Substitutions in a minibinder against a TACK group nucleotidyl transferase domain

The target is a polymerase nucleotidyl transferase domain-containing protein from the TACK group.

Target sequence: MTSSITVESVILFDSYARNQHGEWSDIDVLVISDKFENMNILERFRLMMEYKVGKIQAFAYTYRELVSMVKKGNPLALSALIEGKPLFLSSRVKRLIERAKQNYYRIGRTWHSK

Starting binder, a 70-residue minibinder: MSEEERIALQVFKRLGGEEREFRRLYRKYRRKFKNKDPDLQFIIIILKIIEEGLIRLRRRKKKKKKKKNN

Folding the sequences together gives this model.
Amino acid sequence: MTSSITVESVILFDSYARNQHGEWSDIDVLVISDKFENMNILERFRLMMEYKVGKIQAFAYTYRELVSMVKKGNPLALSALIEGKPLFLSSRVKRLIERAKQNYYRIGRTWHSK
Amino acid sequence: MSEEERIALQVFKRLGGEEREFRRLYRKYRRKFKNKDPDLQFIIIILKIIEEGLIRLRRRKKKKKKKKNN
């Protein structure tokens, strides 16, 4: 019997998006949860901004969305998966990280497919 | 301990936090957000736990720099 968990992975990363003030402005959090399935991206972003404390920027996606982002070479997903610090990982996200590292590399600020 | 609480504890400890501090913070935030949508409640709590952990990590780095400079 598989139990359903609300959050399947949490990864700290640097999106390289400019922040004006420095300290935690360069730290982003990727949160993976299938509980977002019925929320559009703008609803998720607004909710994360409404409840954030301090200067953490959170990005919320389902697993399926994360897979699609990796296939498309999305820079946010690649930065989080390849260069991020995982705090908690599901097995399937761990495998996705390994696959992303096998298929992409960075030159400067640009990601390239292998 | 629930699986969600265990996940949050793991996250806090990977940021250098201690379990006693975690239990106090987690109980505080569980109470504070008790009336929120259950699916969103844990997401909010884990974000706050991450912020608390990052504060502690930065304090430890400042102490190392100050000791090294003295």
């Amino acid at each position: 019997m598989t139990s359903s968990i609300t959050v399947e992975s949490v990864i700290l990363f640097d999106s390289y998006a400019r922040n004006q003030h420095g300290e935690w402005s360069d730290i982003d959090v990727l949160v993976i949860s299938d509980k977002f399935e019925n929320m559009n991206i703008l609803e998720r972003f607004r909710l994360m901004m409404e409840y954030k404390v301090g200067k953490i920027q959170a990005f919320a996606y389902t697993y399926r969305e994360l897979v699609s982002m990796v296939k498309k070479g999305n820079p946010l997903a690649l930065s989080a998966l390849i260069e991020g610090k995982p705090l908690f990982l599901s097995s399937r996200v761990k495998r996705l990280i390994e696959r992303a590292k096998q298929n992409y590399y960075r030159i400067g600020r640009t990601w390239h497919s292998k | 301990m629930s699986e969600e609480e265990r996940i949050a504890l793991q996250v806090f400890k990977r940021l250098g936090g201690e379990e006693r501090e975690f239990r106090r913070l987690y109980r505080k935030y569980r109470r504070k957000f008790k009336n929120k949508d259950p699916d969103l409640q844990f997401i909010i709590i884990i974000l706050k736990i991450i912020e608390e952990g990052l504060i502690r990590l930065r304090r430890r780095k400042k102490k190392k720099k100050k000791k090294k400079n003295n």

All structures and binding outcomes here are predictions from modeled complexes of target and binder, not measurements.

The first step changes binder K to H at position 48, and the modeled complex is stabilized. Both side chains lie against target V53 from the binder's third helix. A compact, largely neutral ring may suit that valine better than a flexible, charged lysine, though the contacts say little about why. Nearby, binder L47 picks up target V29, while binder R14 lifts off target L87. This design becomes the parent, the best so far, on which the next step builds.

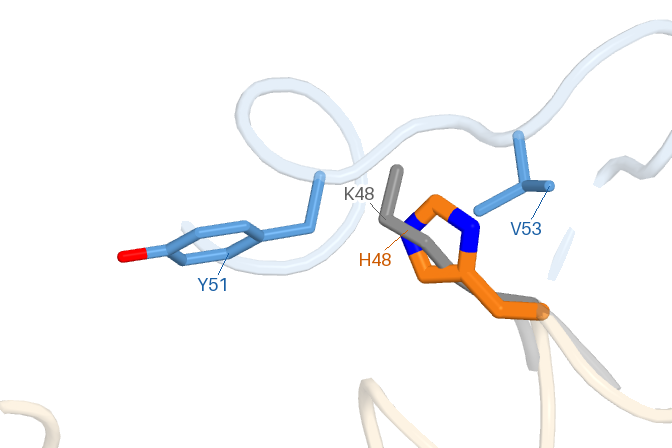
K to H at position 48 near target Y51 and V53, with the old side chain gray, the new one orange and target residues blue. In every panel, a dashed line is a polar contact in that particular model; a bond that most other predictions lack is treated as absent in the text.

With N to H at position 35, the binder's predicted hold on the target is about the same. Neither residue at this loop position makes a lasting contact with the target, so there is little to gain or lose. The parent stays.

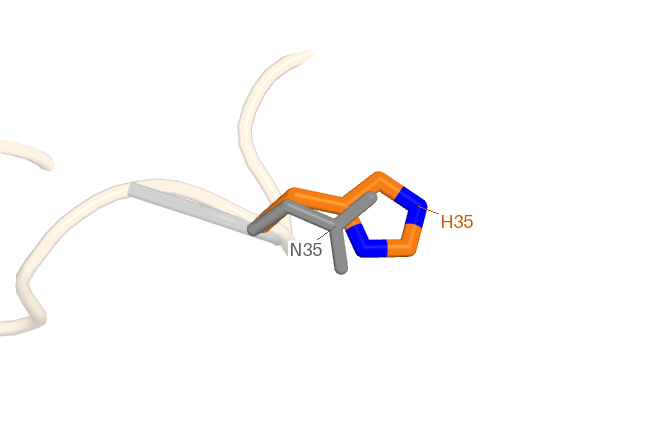
N to H at position 35, with no target residue close enough to draw.

The third step combines E to D at position 4, V to I at 11, K to A at 36 and L to H at 54. Per the model, binding moves neither up nor down. In the first helix, D4 keeps the hydrogen bond to target T6 and adds one to its backbone, and the larger I11 extends from target L87 to V10 and F88. Against that, A36 cannot hydrogen-bond to target Y51 as the lysine did, and H54 retains target I27 but loses I56. Gains and losses may cancel, and none of these substitutions is kept.

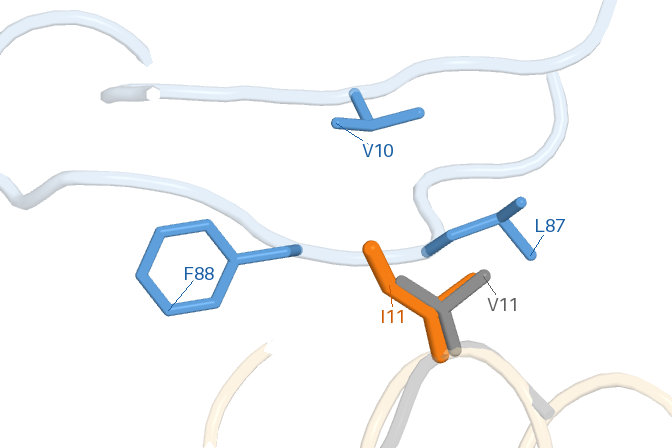
V to I at position 11, with target V10, L87 and F88.

A binder with E to K at position 4, I to F at 7 and L to V at 40 is expected to bind much less avidly than the parent. K4 gives up the hydrogen bond to target T6 and only grazes I5, and V40 loses target M39. F7 actually reaches more of the target, adding V7 and V10 to I5 and F88, but binder Q10 and R14 lose their hydrogen bonds to the backbone of target L87 and P86. The bulky ring may wedge the first helix out of place, although the three substitutions cannot be separated. The parent is retained.

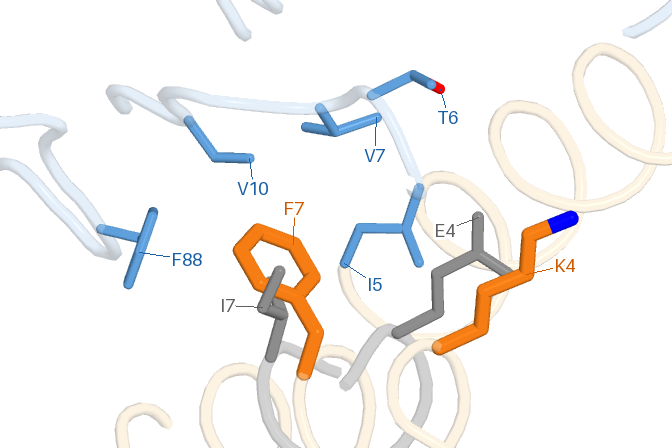
I to F at position 7 and E to K at position 4, with target I5, T6, V7, V10 and F88.

Per the model, D to A at position 39 probably does not alter affinity. The aspartate, early in the third helix, forms a salt bridge with target K35; alanine still touches the lysine but cannot pair with its charge. The bridge seems worth little, as is common when water competes for both partners. The parent keeps D39.

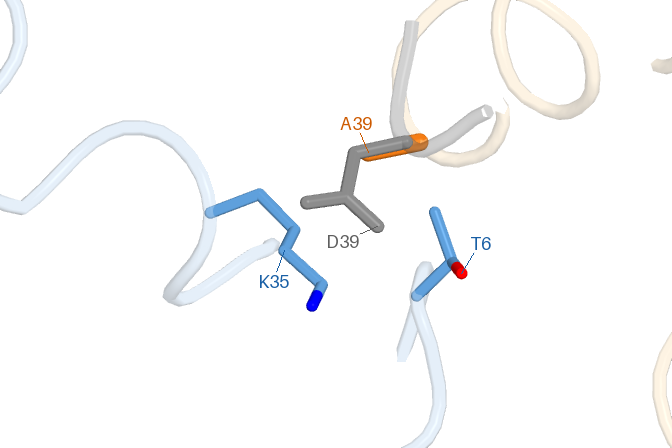
D to A at position 39, with target T6 and K35.

Once K to L at position 36, L to T at 40 and E to N at 51 are in the sequence, predicted affinity is higher. Loop residue L36 rests on target Y51 without the lysine's hydrogen bond, T40 keeps target L47 but lets go of M39, and N51 stays against target V53. Binder D39 gains a hydrogen bond to target T6, and binder R14 returns to target L87. Removing charges from beside a tyrosine and a valine plausibly lowers the cost of shedding water, but no single substitution can take the credit. All three pass into the new parent.

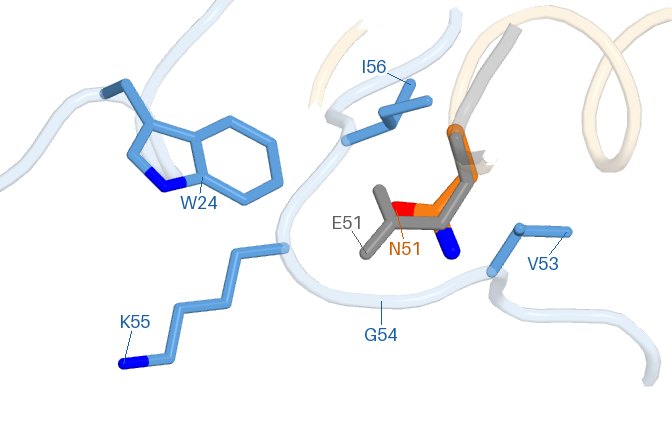
E to N at position 51, with target W24, V53, G54, K55 and I56.

When R to T at position 14, L to Y at 47 and R to K at 58 are modeled together, the complex is destabilized. T14 loses the hydrogen bond to the backbone of target P86, and K58 trades contact with target W24 for a salt bridge to D26. Y47 adds target Y51, K52 and I56 to the leucine's V53 and A58, and hydrogen-bonds to the I56 backbone. Meanwhile binder I50 shifts toward target V10 and away from I56 and L87. The tyrosine may win its contacts by displacing a well-seated neighbor. The set is dropped.

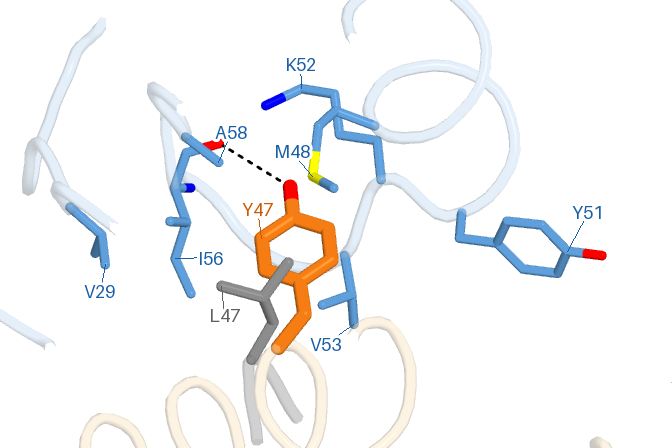
L to Y at position 47, with target V29, M48, Y51, K52, V53, I56 and A58.

With I to T at position 50, the modeled grip on the target is essentially unchanged. Isoleucine spans target V29, I56 and L87 from the third helix, whereas the smaller, more polar threonine reaches only I56. Binder V11 gains target V10, which may compensate, but the contacts do not fully explain the tolerance. I50 stays in the parent.

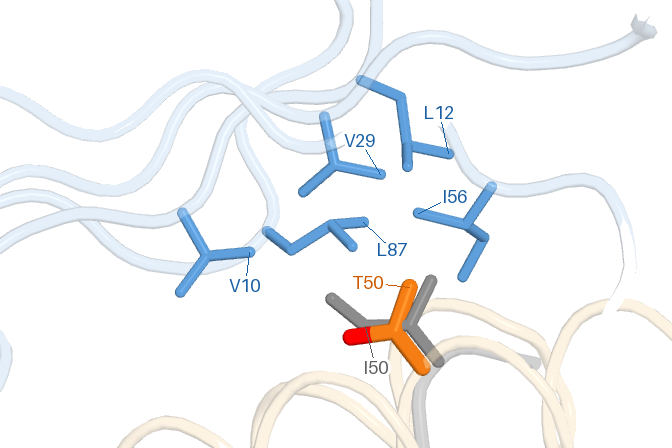
I to T at position 50, with target V10, L12, V29, I56 and L87.

The next step takes R to N at position 14, N to H at 35 and F to H at 42, and computed binding stays level with the parent. N14 hydrogen-bonds to the backbone of target L87 instead of P86, while binder Q10 loses its own bond to L87, so this looks like an exchange of partners. H35 just brushes target Y51, and H42 keeps target T6 but not V7. Nothing is carried forward.

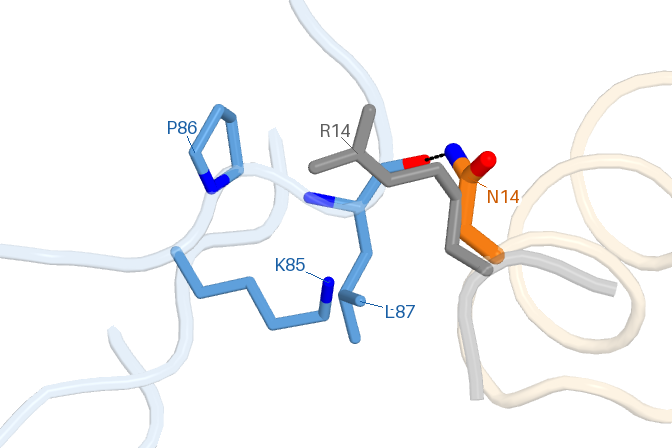
R to N at position 14, with target K85, P86 and L87.

A binder with F to H at position 42, I to T at 50 and N to A at 51 is predicted to bind about as avidly as the parent. H42 again loses target V7, and T50 again retreats to target I56. A51 touches both V53 and I56 on the target, so the asparagine's amide appears dispensable here. The parent is unchanged.

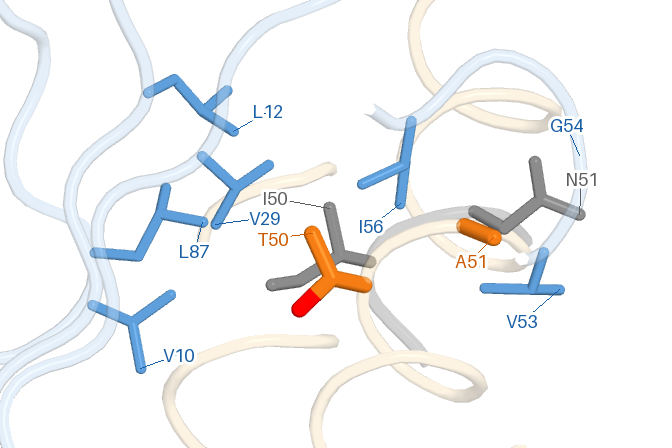
I to T at position 50 and N to A at position 51, with target V10, L12, V29, V53, G54, I56 and L87.

Per the model, V to R at position 11 probably lowers affinity a great deal. The arginine still touches target L87, but the whole binder shifts. Binder E4 and Q10 lose their hydrogen bonds to target T6 and L87, and binder R14 comes away from L87. A new salt bridge from binder D37 to target K35 does not rescue it. Valine, and isoleucine in the third step, both fit by the nonpolar pair of target L87 and F88, where a long, charged side chain presumably cannot. V11 is retained.

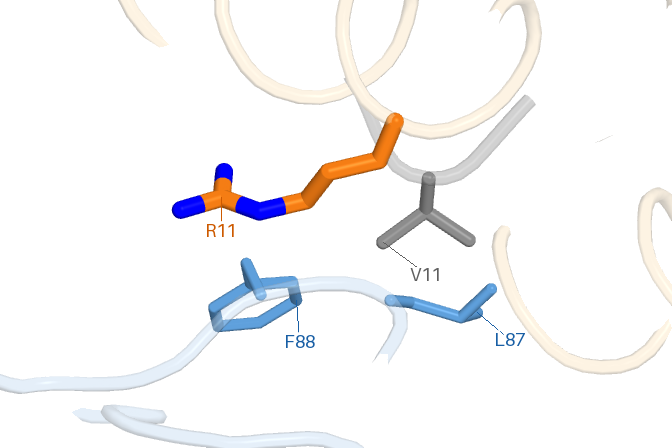
V to R at position 11, with target L87 and F88.

Once F to H at position 42 is introduced alone, predicted affinity is about the same. The histidine stays on target T6 and loses V7. Binder E4 also loses its hydrogen bond to T6, and binder D39 its salt bridge to target K35, at no apparent net cost. Either ring seems acceptable beside this target loop, and the parent stands.

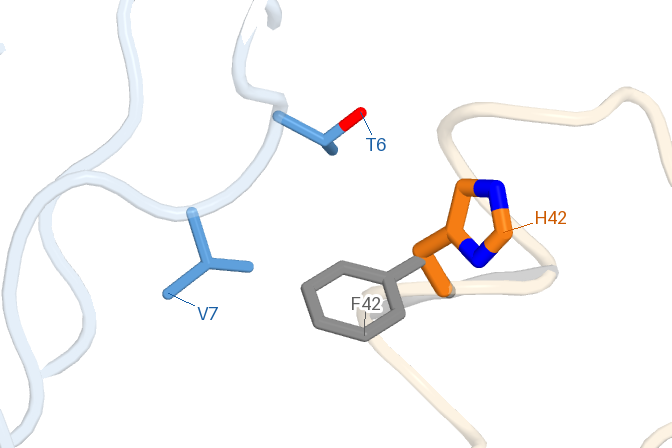
F to H at position 42, with target T6 and V7.

When E to K at position 3, R to T at 14 and R to M at 58 are modeled, the complex is essentially unaffected. K3 only skims target S4 and I5, M58 loosens the contact with target W24, and T14 keeps target L87 without the bond to P86. Binder Q10 gains target F88. Since T14 is tolerated here, suspicion for the loss in the seventh step falls more on Y47 or K58. These substitutions are not kept.

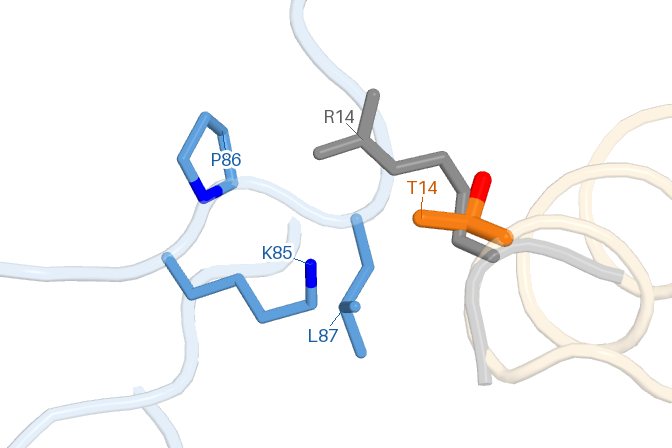
R to T at position 14, with target K85, P86 and L87.

With K to L at position 67, the predicted hold on the target neither tightens nor loosens. This is the far end of the third helix, where neither side chain engages the target steadily, and a leucine there has no evident partner. The parent keeps its lysine.

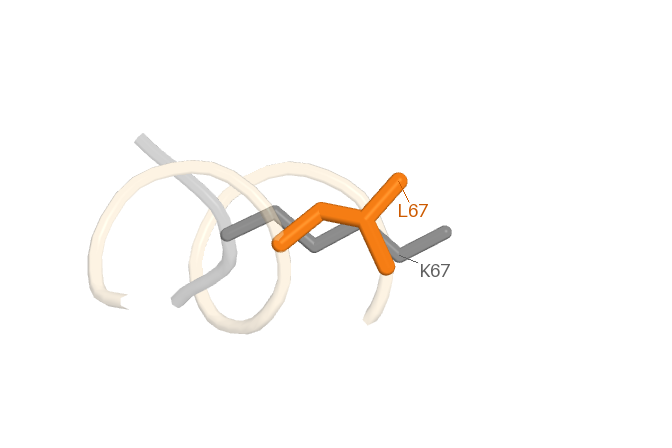
K to L at position 67, with no target residue close enough to draw.

Per the model, binding after Q to L at position 10 moves in neither direction. Leucine forfeits the glutamine's hydrogen bond to the backbone of target L87 and finds no steady contact in its place. That bond therefore seems expendable, and its loss alone is unlikely to explain the large drops in the fourth and eleventh steps. Q10 stays.

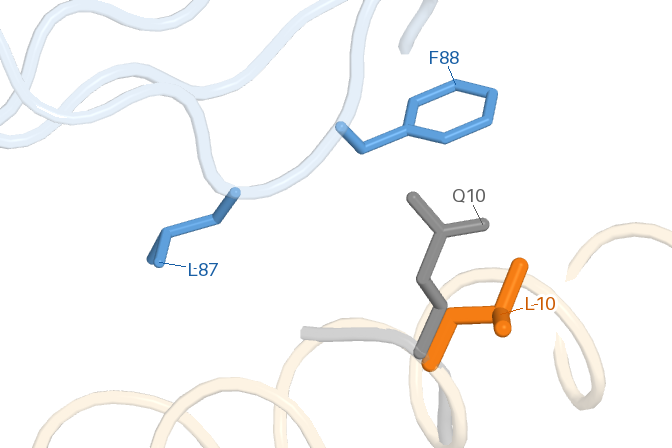
Q to L at position 10, with target L87 and F88.

A binder with I to T at position 44, I to V at 50 and L to E at 54 is expected to bind far less avidly than the parent. All three lie in the third helix. T44 keeps target Y51 but loses target L47, as does binder T40, and V50 holds only target I56. E54 puts a carboxylate against target I27, where the leucine lightly touched target L12 and I56. Threonine at 50 was tolerated with the same reduced contact, so the charge in nonpolar surroundings or the polar residue at 44 is the likelier cause. The set is discarded.

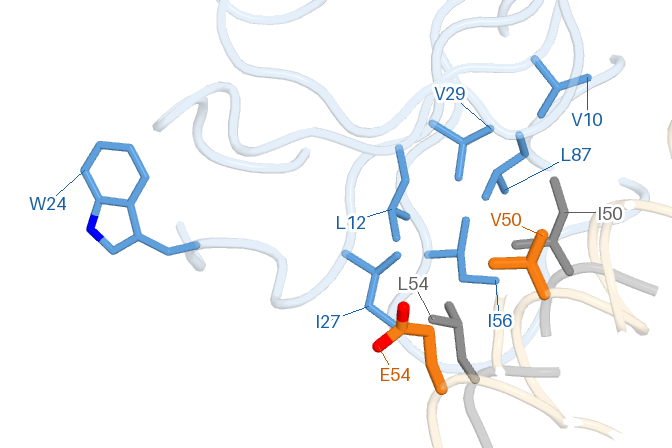
I to V at position 50 and L to E at position 54, with target V10, L12, W24, I27, V29, I56 and L87.

Per the model, E to H at position 4 probably leaves affinity where it was. Histidine preserves the hydrogen bond to target T6 and adds one to its backbone, much as aspartate did. Neither the negative charge nor the extra bond seems to matter much, and the parent is retained.

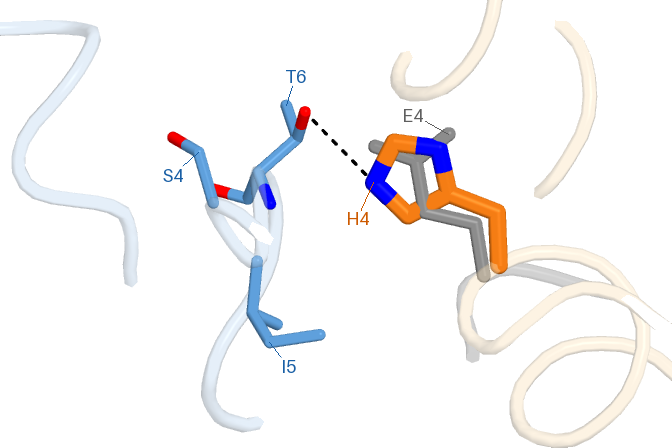
E to H at position 4, with target S4, I5 and T6.

Once E to R at position 4, R to N at 14, F to H at 42 and I to V at 44 are in place, predicted affinity is higher. R4 hydrogen-bonds to the backbone of target I5 instead of to T6, and N14 to the backbone of target L87. H42 now keeps both target T6 and V7 and bonds to the V7 backbone. V44 retains target Y51 while losing target L47. Binder I7, Q10 and V11 gain target T6, F88 and V10 respectively, although binder Q10 and D39 give up hydrogen bonds. N14 and H42 brought no gain in the ninth step, so R4, V44 or the combination may be what seats the first helix better. All four enter the new parent.

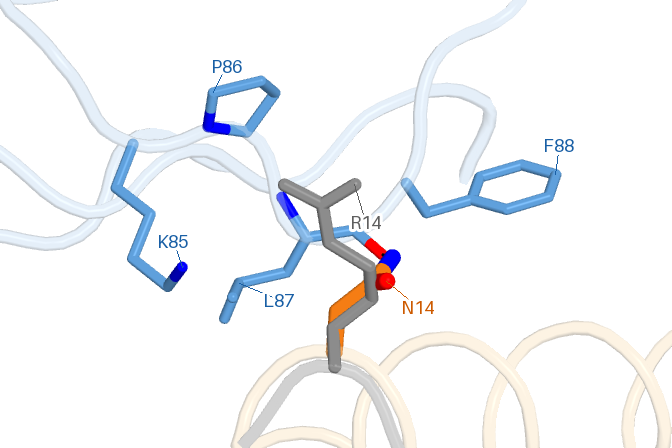
R to N at position 14, with target K85, P86, L87 and F88.

When I to S at position 7, H to I at 42 and I to M at 50 are modeled, the complex is severely destabilized. The binder cannot be placed reliably, so there are no new contacts to read. In the parent, I7 lies on target T6 and F88, H42 bonds to the backbone of target V7, and I50 bridges target I56 and L87. Serine removes nonpolar bulk, isoleucine cannot make that side-chain hydrogen bond, and methionine is longer and more flexible. Any of these could contribute, and the parent stands.

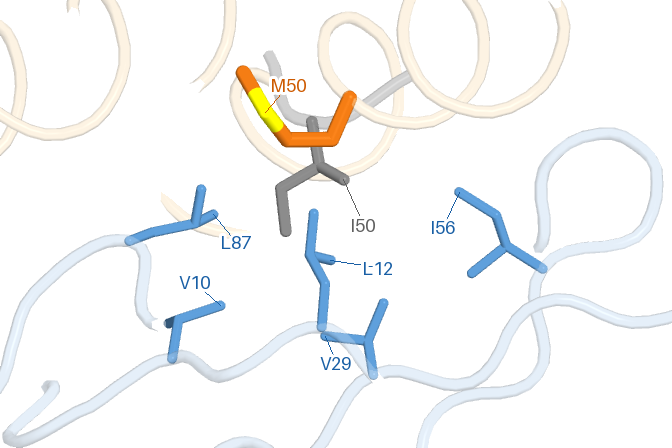
I to M at position 50, with target V10, L12, V29, I56 and L87.

The best design overall comes from the eighteenth step and carries R4, N14, L36, T40, H42, V44, H48 and N51. It is predicted to bind far better than the starting binder, with a confidently modeled interface.

Final binder: MSERERIALQVFKNLGGEEREFRRLYRKYRRKFKNLDPDTQHIVIILHIINEGLIRLRRRKKKKKKKKNN

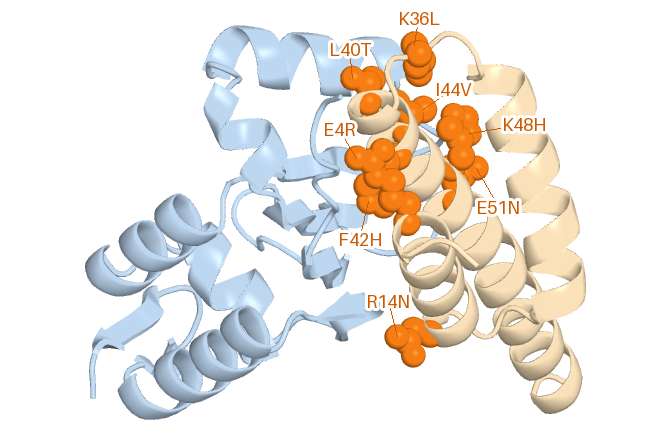
The whole final complex, with the target pale blue, the binder pale orange and the side chains that differ from the start as orange spheres.

The predictions favor a binder that covers this target's nonpolar surface with modestly sized, mostly uncharged side chains. In the first helix, that means I7, a small branched residue at 11, and L15 over the target patch of V10, L87 and F88. In the third helix, binder I43, I46, I50 and L54 meet target F36, V7, I56 and I27 respectively, with threonine tolerated at 50. Binder L36 and V44 cover target Y51, and binder H48 and N51 flank target V53; of the retained substitutions, only H48 improves predicted binding on its own.

Polar side chains at binder positions 4, 14 and 42 can reach the target backbone at I5, L87 and V7, though individual hydrogen bonds and salt bridges count for little in the models, and positions 10, 35, 39 and 67 are forgiving. The clearest thing to avoid is arginine at 11. The predictions also argue against F or S at 7, Y at 47 and E at 54, though each was seen only alongside other substitutions. They do not favor extra contacts gained while neighboring residues lose their hold.